# Changing a minibinder against bacterial holo-[acyl-carrier-protein] synthase

The target was bacterial holo-[acyl-carrier-protein] synthase.

Target sequence: MKIFLGNDICEIERIGEVFSKYGKKFLTRTFTELEIKYCLSNPNLTAQRLAVRFAVKEAVSKALGVGINKLGWDKGINWKDVEVVRGDNGAVKTRLFNKAKAFEEKLGINEWAVSVSHSRTDALATVIGYSSFPS

Starting binder sequence: DPIADMVPGMSAWKVEPLLQTVWDHADDQGDKDKAAQVQALLNQLRADRSPATLAEVKKGLRAVLNQ

The two are predicted to dock like this:
Amino acid sequence: MKIFLGNDICEIERIGEVFSKYGKKFLTRTFTELEIKYCLSNPNLTAQRLAVRFAVKEAVSKALGVGINKLGWDKGINWKDVEVVRGDNGAVKTRLFNKAKAFEEKLGINEWAVSVSHSRTDALATVIGYSSFPS
Amino acid sequence: DPIADMVPGMSAWKVEPLLQTVWDHADDQGDKDKAAQVQALLNQLRADRSPATLAEVKKGLRAVLNQ
């Protein structure tokens, strides 16, 4: 089985500072409407929730092989093309759209395992893209 | 500026939406000079995403943020 690994760590305070300075401009450039609604629903957790989603999106971009050293494909993929979703049990999941979806398909990825954690200061995301075949 | 301190570690993936956000903010404030500076940085990054260009764009973005 081929797996595609990515991770990222994101300082919660720094994301909070970007949000404090730029407000909705930052949110609408970076997050989907669904993500914004969830992150803003509890003001005490907004910076943490934004940081987690920021880290997941970066981790996914790394798993797709589109980090700093692979700048040529970045033209077609937006931060909003990777959406972080909460499942029924509170688990973190991800959905890909548009050109991110096209990359997912080219790599043969049909499943994502997503694990997130945070301290008081940092959010960590780890993602694994893989193919689950019917047996 | 705490945001400027983040910039050296950013991928191009993170730098571009931050540039767009800074442009939007400058435009809303009527700061035509800052908006033009940021637009030039955006144009550079979109034309050439090489590591050298990313480094120059980051320097420019940090300078704008520290104004």

Every structure and effect described here came from a computational prediction, and none was measured.

## 1. L61F

Changing L61 to phenylalanine, in the binder's fourth helix, was strongly favored by the calculation over the starting design. Neither side chain made a consistent contact with the target, and the interface differences appeared at the binder's N-terminal end. Binder D1 gained packing and a hydrogen bond with target Y22, and binder P2 reached target V18. Meanwhile, binder I3 lost target E17 and K21, and binder M6 lost target V18.

The larger aromatic ring may have altered how the binder's helices sat together, but the contacts did not establish a cause. This variant became the current lead.

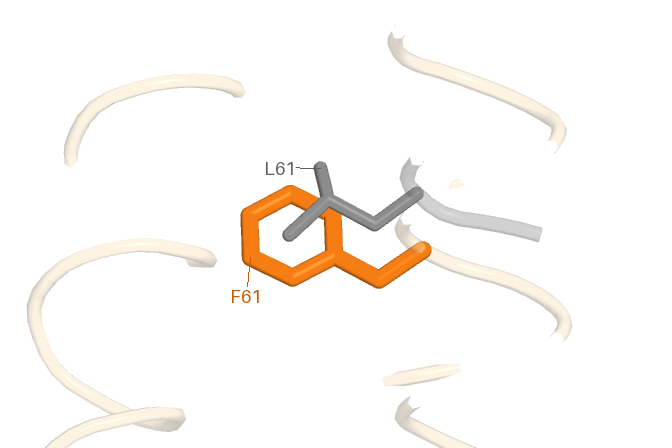
L61F, with the old side chain in gray and the new one in orange; target residues are blue in close-ups, though none is near enough to be drawn here. Only one of the repeated predictions is pictured each time, with dashes for its possible hydrogen bonds; a bond that most other predictions lack is treated as absent in the text.

## 2. P2H/D5E/D24Q

The combination P2H/D5E/D24Q came out far behind the current lead in the prediction. Before the changes, P2 in the binder's N-terminal loop rested against target E17 and V18, and D5 in its first helix formed a salt bridge with target R14. D24, in its second helix, lay against target K25 and paired with target R29.

The variant could not be placed reliably on the target, so there were no new contacts to inspect. Losing the negative charge at position 24 was one plausible cause, although the three changes could not be separated. None was kept.

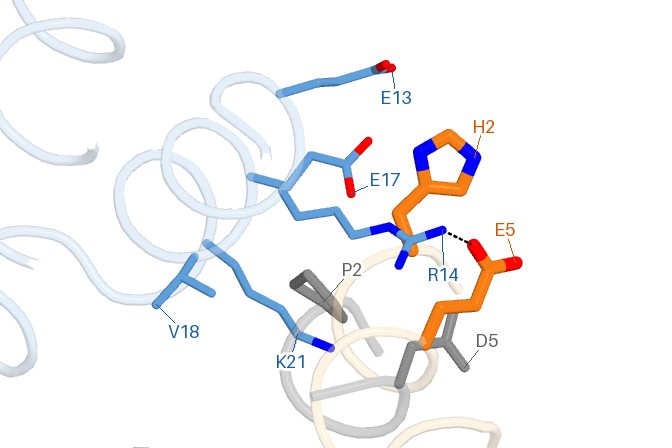
P2H and D5E, shown with target E13, R14, E17, V18 and K21.

## 3. D48S

D48S, in a binder loop, was predicted to improve binding relative to the current lead. Neither aspartate nor serine engaged the target in any lasting way, so the contacts left the gain unexplained. Serine is smaller and uncharged, and it might have affected the loop's shape or the binder's electrostatics. D48S was carried forward alongside L61F.

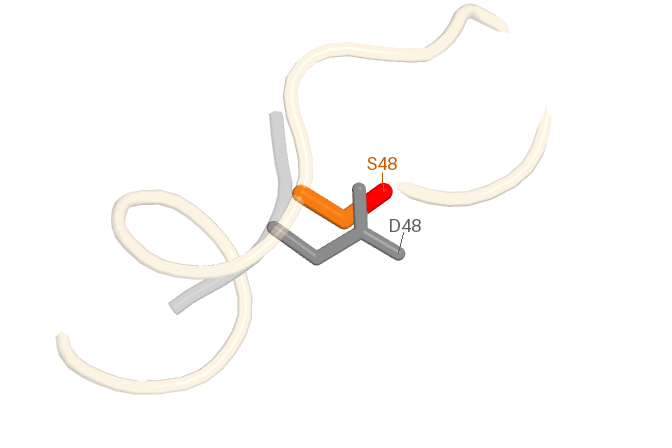
D48S, with no target residue close enough to be drawn.

## 4. D24N

With D24N alone, the binder underperformed the current lead in silico by a wide margin. The aspartate, on the second helix, had packed against target K25 and formed a salt bridge with target R29. With asparagine there, no dependable bound arrangement emerged.

Asparagine is nearly the same size and shape as aspartate but is neutral, which made this an informative comparison. It suggested that negative charge mattered beside this basic stretch of the target. D24 stayed.

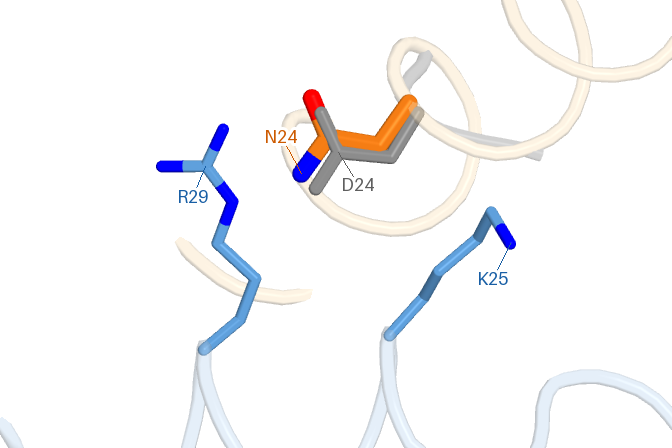
D24N beside target K25 and R29, with the variant laid onto the earlier design's pose.

## 5. P2G

The calculation strongly disfavored P2G against the current lead. Proline in the binder's N-terminal loop had lain across target E17, V18 and K21, whereas glycine made a backbone hydrogen bond to target R14. Binder I3 picked up target E17 and K21, and binder S11 gained a hydrogen bond to target E58, but binder D1 and I3 both let go of target Y22.

Proline offers a nonpolar ring and restrains the backbone, and glycine does neither. The new contacts probably could not make up for a looser loop, and the current lead kept P2.

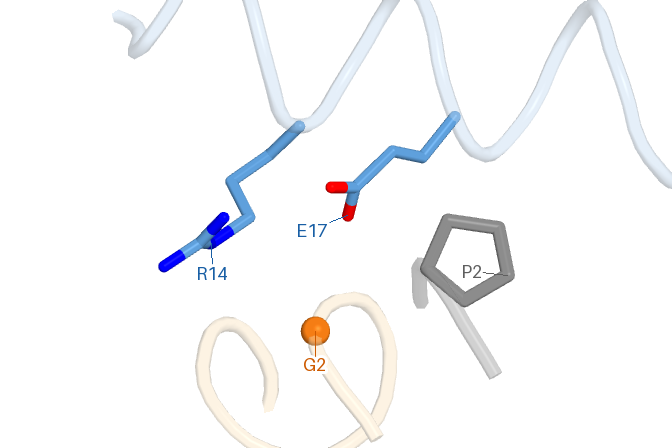
P2G with target R14 and E17, with the old binder laid onto the new pose.

## 6. P17L

P17L, in the binder's second helix, came out ahead of the current lead in the prediction. Proline had touched only target W79, while leucine kept that contact and extended to target R29, T30 and F54. Nearby, binder S11 gained a hydrogen bond to target E58, binder W13 packed against the same glutamate, and binder K14 formed a salt bridge with target D8.

Leucine likely filled the space beside the target's aromatic rings more completely. It also suits a helix better than proline, which lacks a backbone hydrogen bond donor, so both effects may have contributed. P17L joined the current lead.

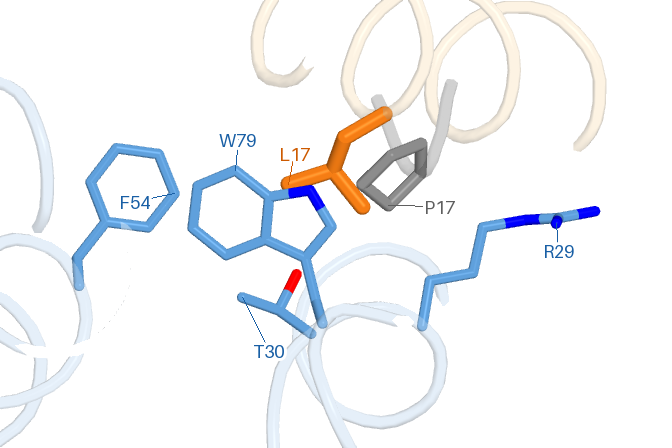
P17L among target R29, T30, F54 and W79.

## 7. L17W

Putting tryptophan at the same position, L17W, was predicted to impair binding severely compared with the current lead. The indole retained leucine's contacts with target R29, T30, F54 and W79, reached target F26, and hydrogen bonded to T30. Elsewhere, binder I3 gained target K21 and binder M6 gained target V18, but binder D1 lost its packing against target K21 and Y22 and its hydrogen bond to Y22.

Extra local contacts thus did not guarantee a better prediction. The bulky ring may have been accommodated at the expense of the fit elsewhere. L17 was retained.

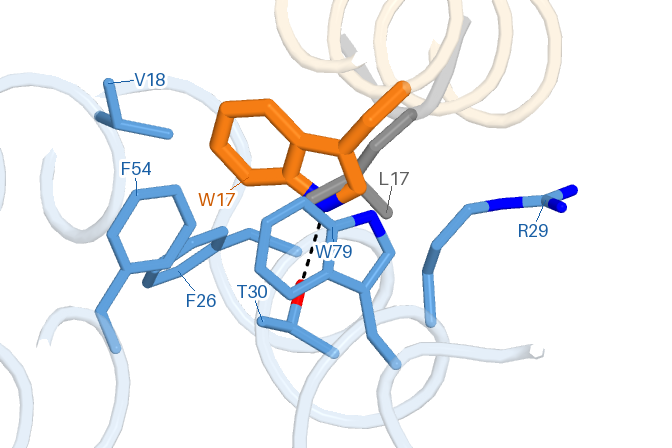
L17W with target V18, F26, R29, T30, F54 and W79.

## 8. Q20E

Q20E came out about level with the current lead in the prediction. Glutamine on the binder's second helix had leaned on target R29, and glutamate did so too while adding a salt bridge. At the same time, binder R49 lost its packing and salt bridge with target D74.

The gain and loss may have offset each other, or the new ion pair may have been worth little in competition with water. The change was not adopted.

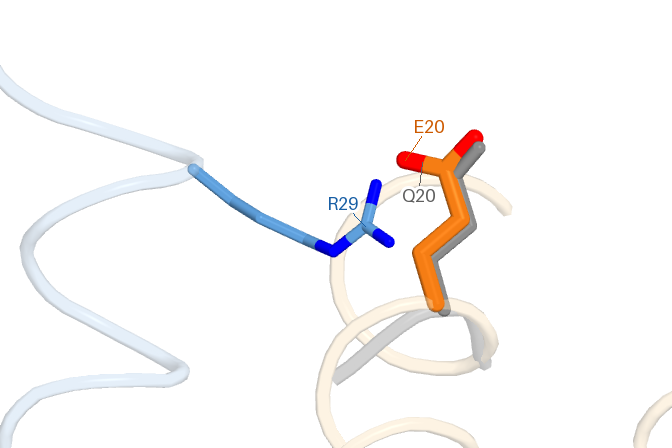
Q20E next to target R29.

## 9. Q20H

The calculation had no real preference between Q20H and the current lead. Histidine lay against target R29 just as glutamine had. Since an amide, an acid and an imidazole ring all fared similarly, binder position 20 appeared tolerant of different polar side chains. Q20 remained in place.

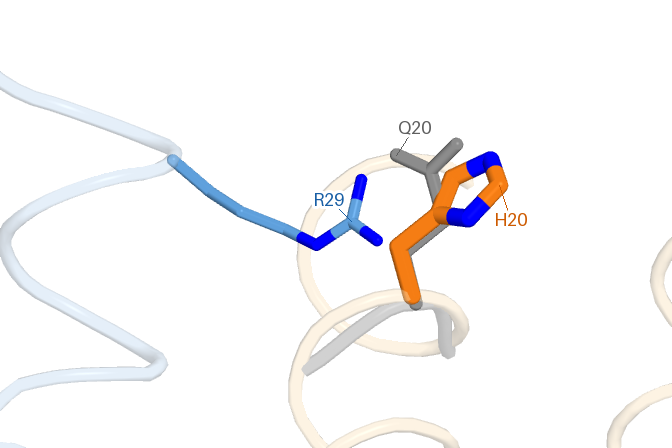
Q20H next to target R29.

## 10. L17Y/L18I/D24E

Three changes in the binder's second helix, L17Y/L18I/D24E, greatly underperformed the current lead in silico. Binder L17 had sat among target R29, T30, F54 and W79, binder L18 had touched target F26, and binder D24 had engaged target K25 and R29. The variant's position on the target was too uncertain to assign contacts.

Tyrosine added bulk, isoleucine moved a branch closer to the backbone, and glutamate held the same charge farther out. Any of these could have disturbed the fit, so the result did not show whether D24E was tolerable alone. All three were dropped.

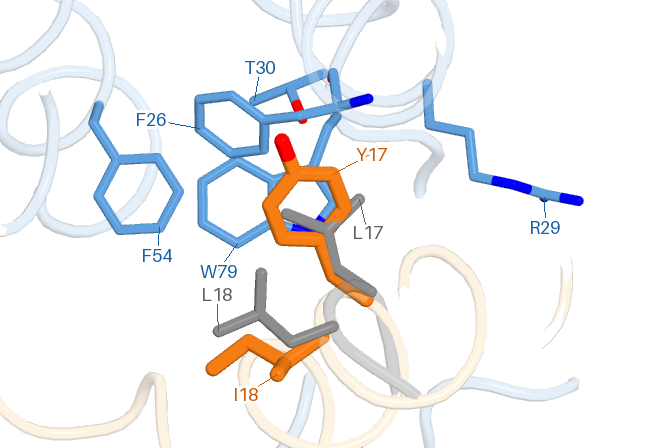
L17Y and L18I with target F26, R29, T30, F54 and W79, with the variant laid onto the earlier design's pose.

## 11. M6I/T21Q/R46M

M6I/T21Q/R46M was heavily disfavored by the calculation relative to the current lead. The changes involved three binder helices: M6 in the first had contacted target R14, T21 in the second had nestled against target Y22, K25 and F26, and R46 in the third had lain against target W73.

No trustworthy complex was obtained. A longer polar side chain at position 21 might have suited the aromatic surroundings poorly, but the other two changes could equally have been responsible. The current lead was unchanged.

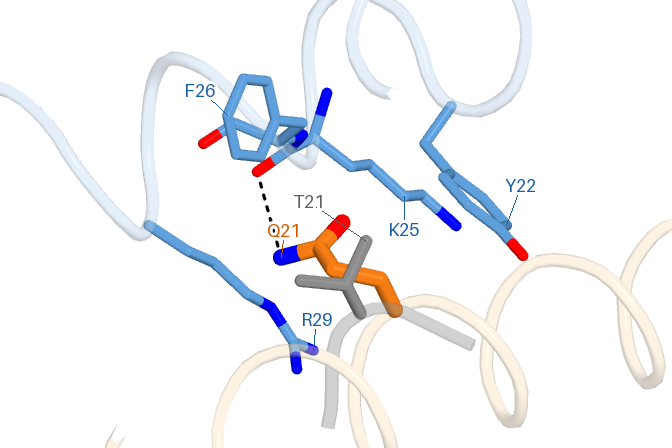
T21Q with target Y22, K25, F26 and R29.

## 12. M6R/W13T/R46V

The prediction put M6R/W13T/R46V far behind the current lead. W13, early in the binder's second helix, had packed against target K57, E58, S61, I77 and W79 and hydrogen bonded to the I77 backbone. Threonine touched only target I68 and W79. Binder R6 had no stable partner where methionine had met target R14, and binder V46 contacted target L71 where arginine had met W73.

The binder also moved, bringing its M10 to target E11 and its K14 to target C10, while its D1 lost its bonds to target K21 and Y22. Removing a large aromatic ring and placing a positive charge near target R14 were both plausible causes. None of the changes was carried forward.

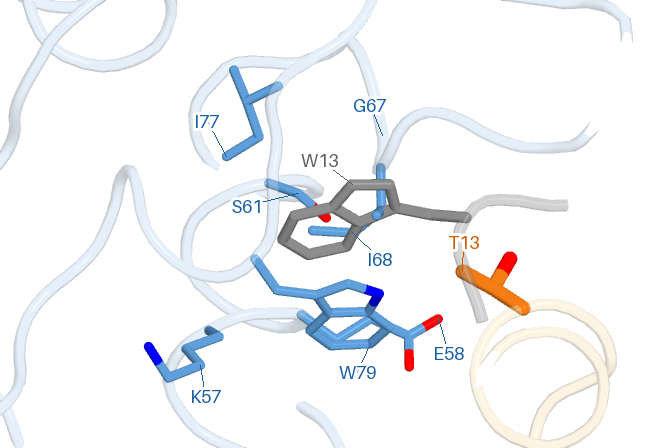
W13T with target K57, E58, S61, G67, I68, I77 and W79.

## 13. L17Y

On its own, L17Y was predicted to impair binding greatly against the current lead. Like leucine, tyrosine packed against target T30, F54 and W79, but it also reached target K70 and hydrogen bonded to T30 and the backbone of target R29. The binder shifted, with its M10 and K14 meeting target C10 and its D1 losing the salt bridge to target K21 and the hydrogen bond to target Y22.

Together with L17W, this suggested that the site preferred a medium aliphatic side chain to a large aromatic one, even when the ring found polar partners. Leucine stayed.

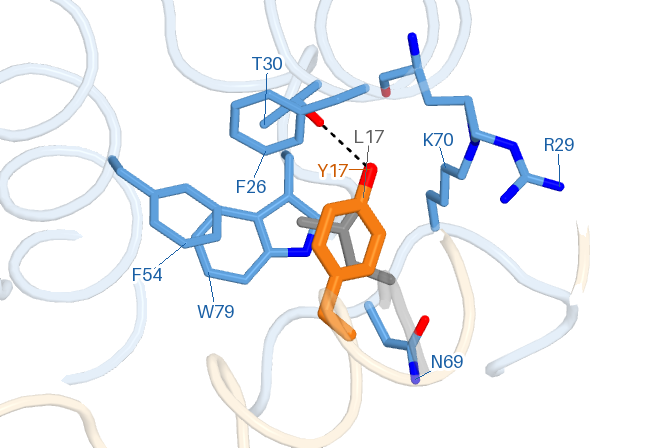
L17Y with target F26, R29, T30, F54, N69, K70 and W79.

## 14. K14R/E16Y/T21L

K14R/E16Y/T21L, all on the binder's second helix, underperformed the current lead by a large margin in silico. Arginine preserved lysine's salt bridge with target D8 and its packing against target F54, E58 and W79, adding a salt bridge to E58 and a hydrogen bond to the backbone of target I9. Binder Y16 touched target W73 as glutamate had, and binder L21 kept threonine's contacts with target Y22, K25 and F26.

These local contacts did not explain the drop. Farther away, binder D1 lost its packing against target K21 and its hold on target Y22, perhaps reflecting a poorer overall fit. No single change could be blamed, and the variant was set aside.

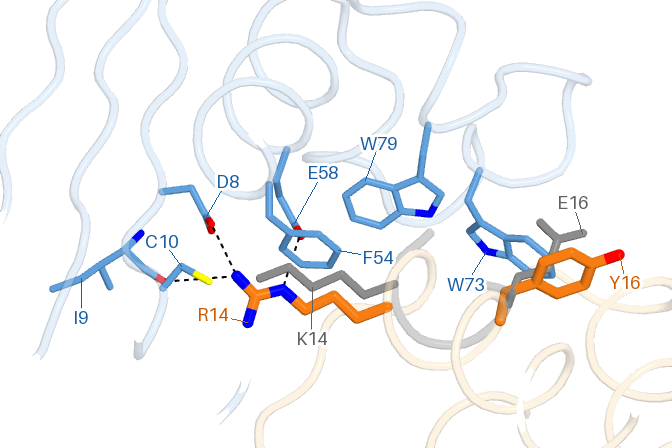
K14R and E16Y with target D8, I9, C10, F54, E58, W73 and W79.

## 15. W13F/T21I/E56A

W13F/T21I/E56A outperformed the current lead in silico. Binder F13 still packed against target E58, S61, I77 and W79. It gave up tryptophan's contact with target K57 and the hydrogen bond to target I77, while its backbone hydrogen bonded to W79. Binder I21 kept target Y22, K25 and F26 and also reached target R29. Position 56, in the binder's fourth helix, had no persistent target contact before or after. Binder L18 lost target F26, and binder R49 lost its packing against target D74.

Phenylalanine may have supplied enough aromatic surface, while isoleucine, branched like threonine but nonpolar, may have better matched the target's rings. The credit belonged to the set, and all three changes entered the current lead.

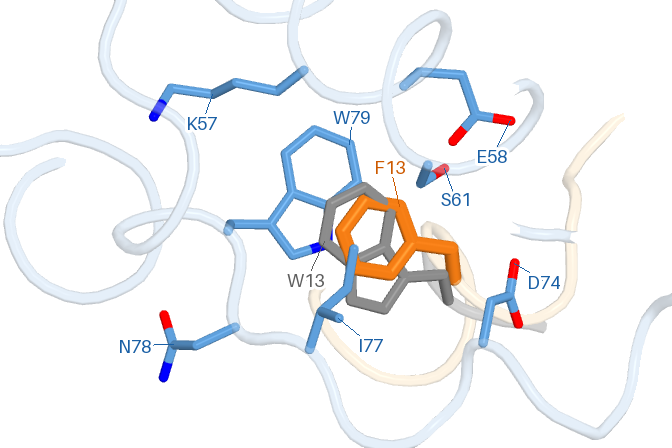
W13F with target K57, E58, S61, D74, I77, N78 and W79.

## 16. E16D

E16D was predicted to leave binding about the same as in the current lead. Glutamate on the binder's second helix had only grazed target K75, and the shorter aspartate had no regular target partner. Binder Q20 gained a hydrogen bond to target R29 without evident benefit. The glancing contact probably contributed little, and E16 was kept.

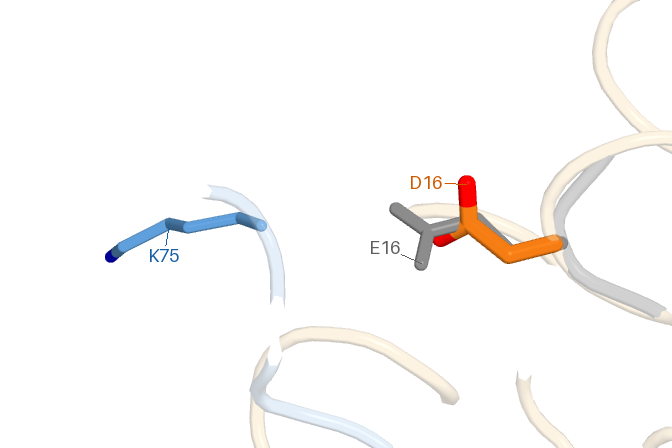
E16D near target K75.

## What this target wants from a binder

The best design carried W13F/P17L/T21I/D48S/E56A/L61F. It came out far ahead of the starting binder in the prediction, and its interface was modelled with confidence.

Final binder sequence: DPIADMVPGMSAFKVELLLQIVWDHADDQGDKDKAAQVQALLNQLRASRSPATLAAVKKGFRAVLNQ

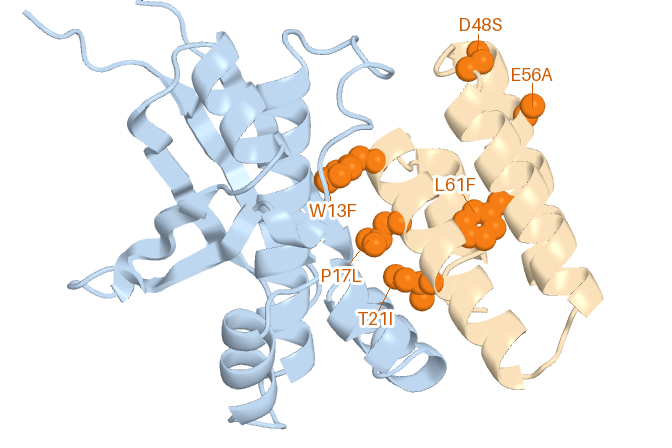
The whole final complex, with the target in pale blue, the binder in pale orange, and side chains that differ from the start as orange spheres.

The predictions favored an interface carried by the binder's second helix. That meant an aromatic ring at position 13 against target S61, I77 and W79, and leucine at 17 against target T30, F54 and W79. Isoleucine at 21 lay against target Y22 and F26, although the choices at 13 and 21 were tested only in combinations. Charged residues flanked this core, with binder K14 pairing with target D8 and binder D24 with target R29.

At the binder's N-terminus, the predictions favored proline at 2 and an arrangement that held D1 against target K21 and Y22. Several disfavored variants lost those D1 contacts, though that did not prove causation. Binder position 20 accepted different polar residues, and 16 accepted either acid. Binder F61 and S48 helped without steady target contacts, so positions outside the interface also deserved attention.

The clearest things to avoid, according to the predictions, were tryptophan or tyrosine at binder position 17, glycine at 2, and removal of the negative charge at 24.